Side-chain recognition between a nanobody and a putative Se/S carrier protein

The target was a bacterial putative Se/S carrier protein-like domain-containing protein.

Target sequence: MTEYGVILFHTTSSVMRAEKLLTKADHTVKLIPTPRQFSSDCGIALRFDWSQYEQVKLVLDEARIETDAIHFLDTKRV

Starting nanobody, numbered sequentially along the chain: QVQLQESGGGLVQAGGSLRLSCAASGSTSGINIYGWYRQAPGKLRELVAAISSGGYTIYADSVKGRFTISRDNAKNTVYLQMNSLKAEDTAVYYCNAFSQTPDGSEDYWGQGTQVTVSS

Predicted structure:
């Protein structure tokens, strides 16, 4: 069972930058609508493999990509 | 099941325009995001543009100001208007749909349409 995380953003520009960087770093990410249990300024979010959380966070931090939040996404409920 | 069919590709001179279409059929009520991706020979597939059901759009920096994504909900069709085309836009363009259903989420892809920009 694959567990997912979600990256929430303030702007669509940040979503695009993050998607490009994470894809180049060989992390599988997917554009999804912001899950309804979360609120954010942007209605589009990135889903990623939760097992890669530390690596994903490092990529985002090193590139200084501004995120709203990063959450574990409970796949059992969705 | 969702099926995606791209059309509108072809050969065009640099500076020209094309409009790609992606017709979605099947169980389309759950589709929340449509996207256009492209893949040139020897390169990774890259995201070009996406549009959500809420009207949010995103664009790759390389196409911003030149390409416009839009959707016609009545026709279940997504468009990519491509203006001021350049040689580097040459690629196979793929339509993608993300569908959120009670059983989870699903990711659907079309077969692609070739866009070739000649100098």

All structures and outcomes described here came from computation rather than measurement.

Design 1. The binder received Tyr56→Arg + Asp107→Gly. Tyr56, in CDR2, had rested on target Gly43 and Ile44, and Asp107, in CDR3, had formed a salt bridge with target Lys30. With these edits, the binder was expected to bind far less tightly than the starting design. No reliable pose emerged; losing the ring, the ion pair or both may have been responsible.

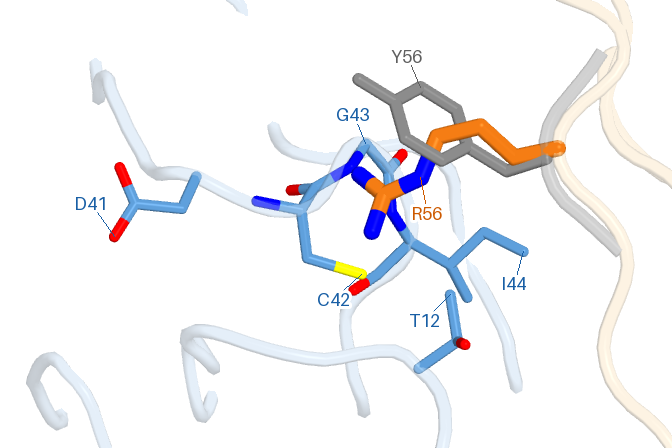
Tyr56→Arg, overlaid on the earlier pose near target Gly43 and Ile44, with the old side chain gray, the new one orange and target residues blue. Throughout, dashed lines are the polar contacts of just the one model drawn; only those that persist from model to model count as bonds in the text.

Design 2. The edits were Ser52→Asn + Gln100→Met. Ser52 of CDR2 had lain against target Ile44, while Gln100 of CDR3 had grazed target Pro33. The pair was predicted to weaken the interaction relative to the starting design. The new contacts were uncertain, though asparagine may have been too large for the space beside target Ile44.

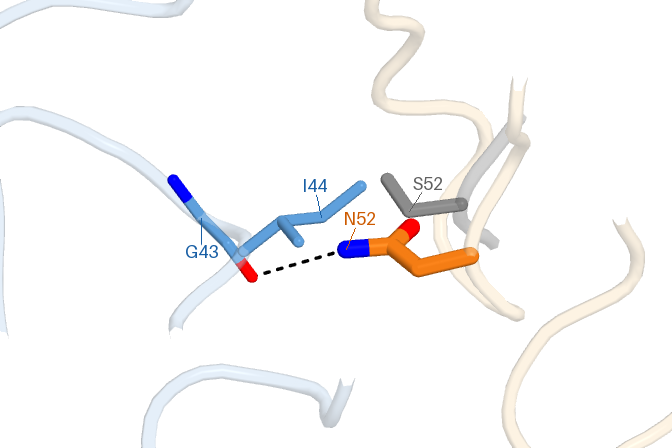
Ser52→Asn beside target Gly43 and Ile44.

Design 3. Asn32→Met + Gly104→Ser altered a CDR1 residue that had packed against target Pro33 and a CDR3 glycine with no lasting contact. Swapping these in gave a weaker predicted binder than the starting design. The complex could not be modelled with confidence, leaving the cause open.

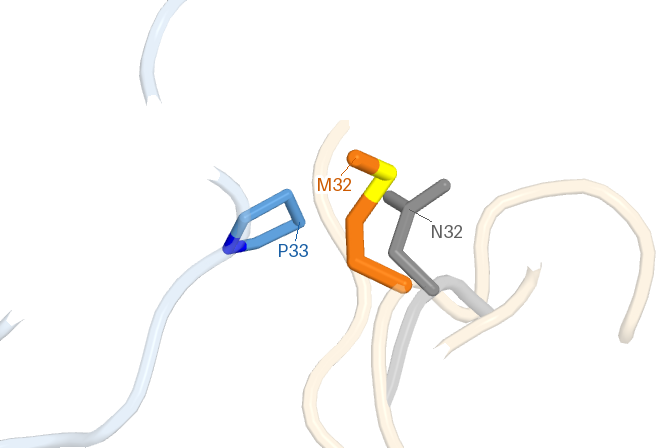
Asn32→Met, overlaid on the earlier pose beside target Pro33.

Design 4. Ser105→Leu + Asp107→Phe replaced two CDR3 residues, which had made a hydrogen bond to target Arg47 and the salt bridge to target Lys30, respectively. Should both edits be made to the starting design, recognition was expected to deteriorate. No dependable pose was found, but hydrophobic side chains were probably poor partners for these two positive charges.

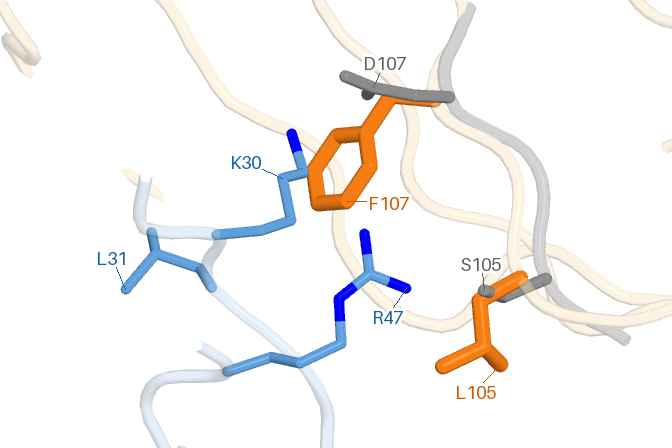
Ser105→Leu + Asp107→Phe, overlaid on the earlier pose near target Lys30 and Arg47.

Design 5. Ala50→Met + Tyr56→His fell in CDR2, where Ala50 had brushed target Leu31 and Tyr56 had covered target Gly43 and Ile44. The computed outcome was a less stable complex, so the starting design was kept. Its geometry was uncertain. Methionine may have crowded the interface, or the smaller, more polar histidine may have covered the patch less well.

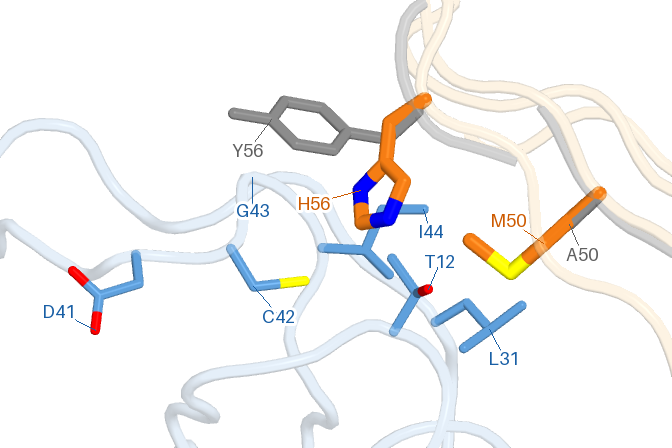
Ala50→Met + Tyr56→His, overlaid on the earlier pose near target Leu31, Gly43 and Ile44.

Design 6. Ser53→Asp + Tyr56→Phe paired a CDR2 serine that had made no steady contact with the ring over target Gly43 and Ile44. The prediction was greatly enhanced binding, and this became the best design so far. Phe56 kept the same packing partners, while Asp53 just reached target Pro33. Shedding the hydroxyl may have suited a nonpolar patch, but the contacts hardly explained so large a gain, and neither edit was tested alone.

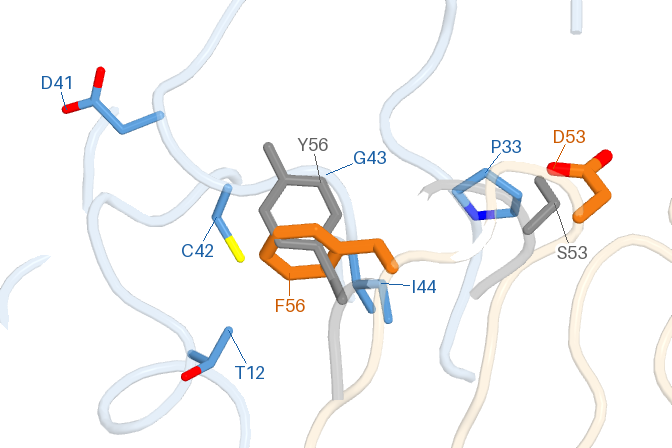
Ser53→Asp + Tyr56→Phe near target Pro33, Gly43 and Ile44.

Design 7. Gly54→Arg + Ser105→Asp were made in design 6. Gly54 of CDR2 had lacked a regular partner, and Ser105 had hydrogen-bonded to target Arg47. With these edits, the binder was expected to bind more tightly, and both were carried forward. Asp105 formed a salt bridge with target Arg47 and a hydrogen bond with target Tyr4. Arg54 hydrogen-bonded to the backbone of target Thr34, although it approached the like charge of target Arg36. Together, the new polar contacts presumably outweighed that repulsion.

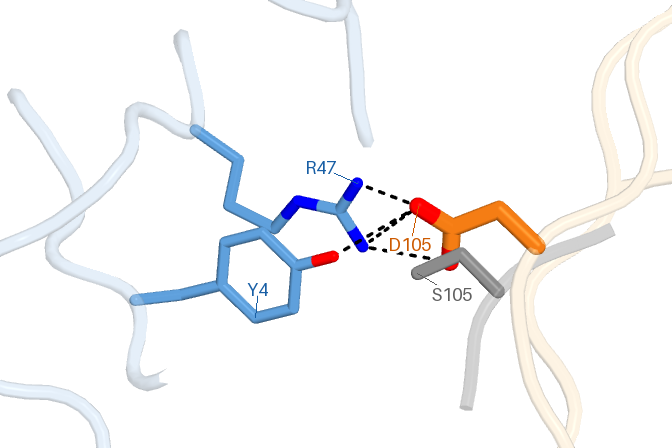
Ser105→Asp beside target Tyr4 and Arg47.

Design 8. The edits were Ala50→Val + Pro102→Lys. Ala50 had lightly touched target Leu31, and Pro102 of CDR3 had made no stable contact. The pair was predicted to weaken the interaction greatly relative to design 7. Lys102 grazed target Val78, and Val50 packed against target Leu31, while binder Ile58 exchanged that partner for target Val15. Valine may have displaced a useful contact, or removing proline may have loosened CDR3.

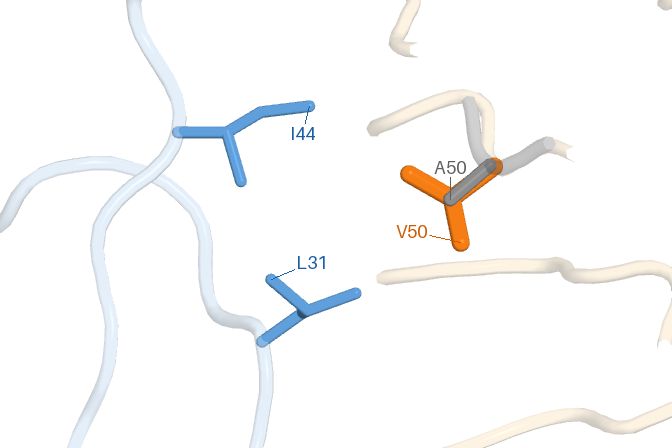
Ala50→Val beside target Leu31 and Ile44.

Design 9. Ile33→Tyr + Ile58→Leu changed two hydrophobic contacts. Ile33 of CDR1 had lain along target Leu31, Ile32 and Pro33, and Ile58 of CDR2 against target Thr12, Met16, Leu31 and Ile44. Swapping these in gave a far weaker predicted binder than the best design so far. No trustworthy pose resulted; tyrosine's bulk or leucine's different branching may have spoiled a close fit.

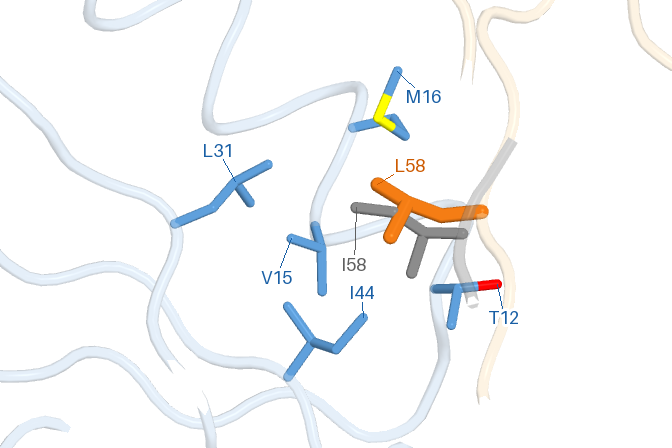
Ile58→Leu among target Thr12, Met16, Leu31 and Ile44.

Design 10. Asp53→Gly + Asp107→Arg replaced one aspartate at the edge of target Pro33 and another paired with target Lys30. Should both edits be made to design 7, recognition was expected to deteriorate sharply. The binder could not be placed reliably, but a positive charge facing the target's lysine was a plausible cause.

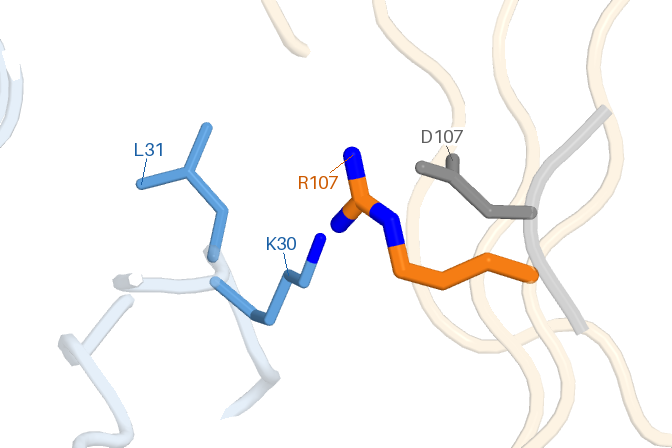
Asp107→Arg beside target Lys30 and Leu31.

Design 11. Ile33→Val + Tyr59→His were made in design 7. Ile33 had packed along target Leu31 to Pro33, and Tyr59 of CDR2 had skimmed target Met16. The computed outcome was a more stable complex, making this the best design so far. Both new residues kept their predecessors' partners. Elsewhere, binder framework residue Asp61 gained a hydrogen bond to target Ser13, and binder Phe56 lost a contact with target Cys42. The smaller side chains may have let the surfaces settle differently, though their separate contributions were unknown.

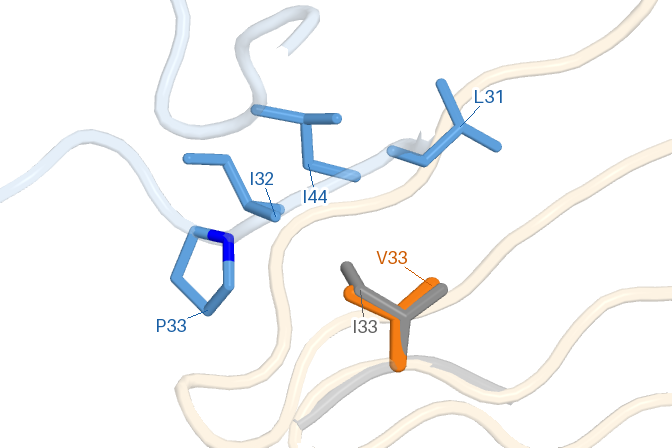
Ile33→Val beside target Leu31, Ile32 and Pro33.

Design 12. Asp53→Phe + Phe56→Leu altered the binder's slight contact with target Pro33 and its packing over target Gly43 and Ile44. The prediction was greatly reduced binding compared with design 11, with no convincing pose. Leucine may have been a poor substitute for a flat ring, or position 53 may not have tolerated a bulky hydrophobic group.

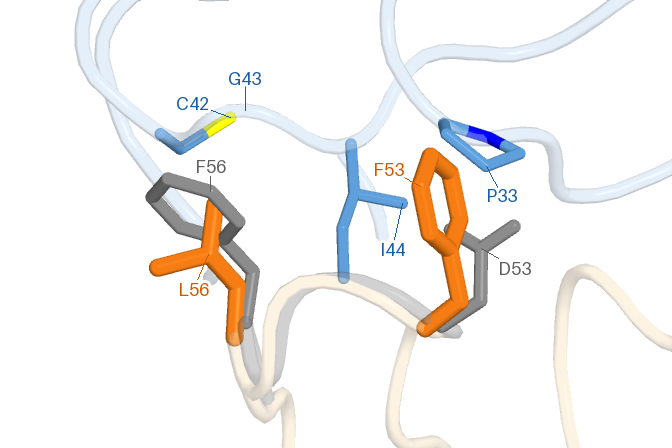
Asp53→Phe + Phe56→Leu near target Pro33, Gly43 and Ile44.

Design 13. The edits were Arg54→Lys + Asp105→Tyr. Arg54 had bonded to the backbone of target Thr34 and leaned on target Arg36, while Asp105 had paired with target Arg47. With these edits, the binder was expected to bind far less tightly than design 11. Lys54 found no steady partner, and Tyr105 only brushed target Arg47 and Leu73. Binder Asp61 also lost its bond to target Ser13, and binder Gln100 its packing against target Ile32. These combined losses probably explained the decline; keeping a positive charge at position 54 had not preserved its contacts.

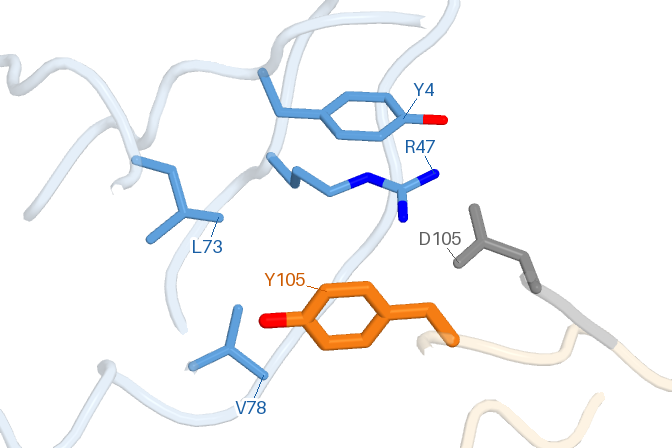
Asp105→Tyr near target Tyr4, Arg47 and Leu73.

Design 14. Phe56→Arg + Ile58→Gly replaced the ring over target Gly43 and Ile44 and the side chain spanning target Thr12, Met16, Leu31 and Ile44. The pair was predicted to weaken the interaction relative to design 11. The pose shifted: Arg56 bonded to the backbone of target Asp41 and met target Cys42, while Gly58 scarcely reached the target. Binder Thr57 and Asn96 gained hydrogen bonds to target Thr12 and Lys30, respectively. However, binder Arg54 lost its backbone bond, binder Val33 left target Ile32, and binder Lys64 neared the like charge of target Arg17. The new polar contacts apparently did not repay the lost hydrophobic packing.

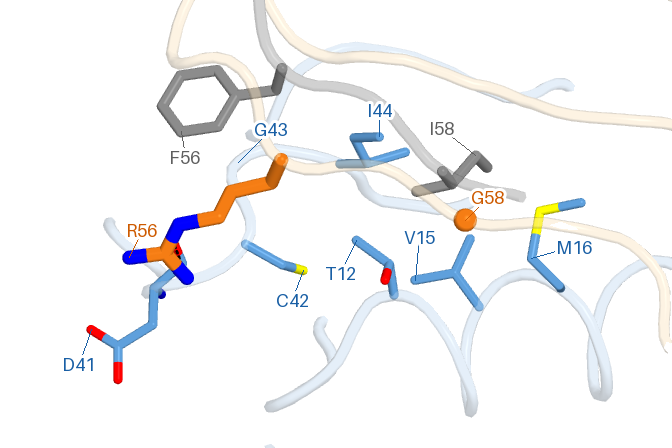
Phe56→Arg + Ile58→Gly near target Thr12, Met16, Asp41, Cys42 and Ile44.

Design 15. The binder received Asp53→Glu + Gln100→Glu. Asp53 had grazed target Pro33, and Gln100 had rested on target Ile32. Swapping in the glutamates gave a far weaker predicted binder than design 11. Glu53 packed against target Pro33 and Glu100 formed a salt bridge with target Arg47, so the contacts did not explain the loss. A second carboxylate at the arginine already engaged by binder Asp105 may have been unfavorable.

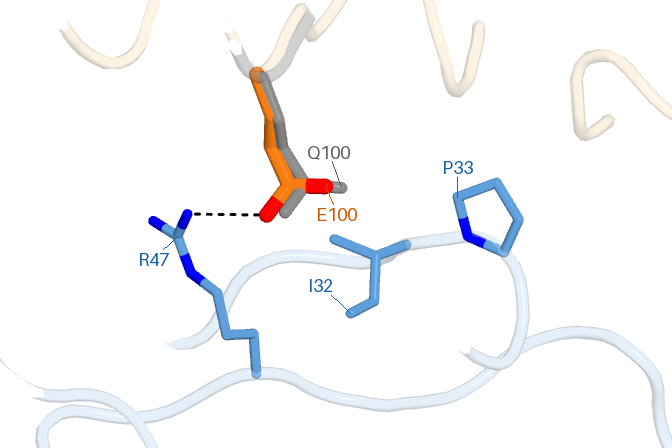
Gln100→Glu near target Ile32, Pro33 and Arg47.

Design 16. The edits were Val33→Ile + Phe98→Gln. Val33 had lain along target Leu31 to Pro33, and Phe98 of CDR3 against target Lys30 and Ile32. Should both edits be made to design 11, recognition was expected to deteriorate greatly. Ile33 kept the same partners, but Gln98 only skimmed target Lys30 and Leu31, while binder Gln100 gained a hydrogen bond to the backbone of target Leu31. Lost aromatic packing was the likelier cause, since isoleucine had been accommodated earlier, although it may have contributed.

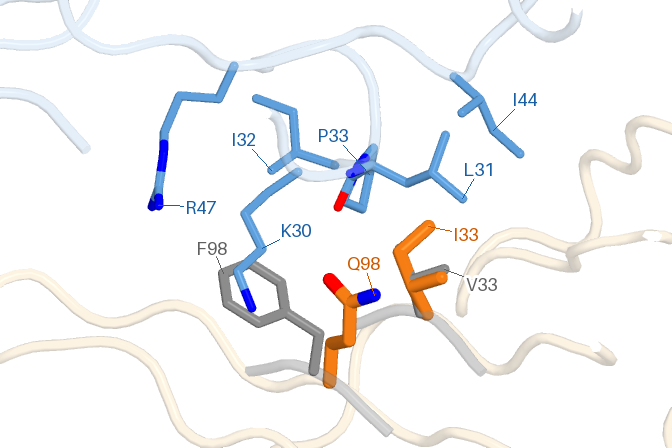
Val33→Ile + Phe98→Gln near target Lys30, Leu31, Ile32 and Pro33.

The best design overall was design 11, which had a confidently modelled interface and was predicted to bind far better than the starting nanobody. It carried Ile33→Val + Ser53→Asp + Gly54→Arg + Tyr56→Phe + Tyr59→His + Ser105→Asp.

Final sequence: QVQLQESGGGLVQAGGSLRLSCAASGSTSGINVYGWYRQAPGKLRELVAAISDRGFTIHADSVKGRFTISRDNAKNTVYLQMNSLKAEDTAVYYCNAFSQTPDGDEDYWGQGTQVTVSS

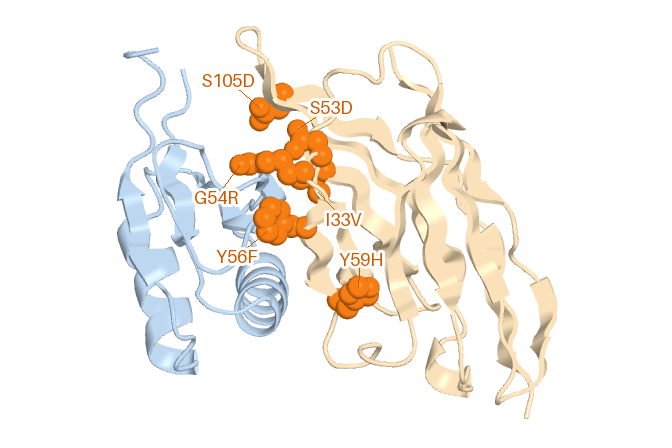
The final complex, with the target pale blue, the binder pale orange and side chains that differ from the start as orange spheres.

Because edits came in pairs, preferences at single positions remained inferences. The predictions favored a closely fitted hydrophobic center: binder Val33 along target Leu31 to Pro33, Phe56 over target Gly43 and Ile44, Ile58 between the target's helix and strands, and Phe98 against target Lys30 and Ile32. Around it, they favored binder aspartates at 105 and 107 facing target Arg47 and Lys30, arginine at 54 reaching the backbone of target Thr34, and aspartate at 53. They disfavored designs that enlarged binder positions 33, 50 or 52, replaced Ile58 or either phenylalanine, removed either salt bridge, or placed glutamates at both 53 and 100.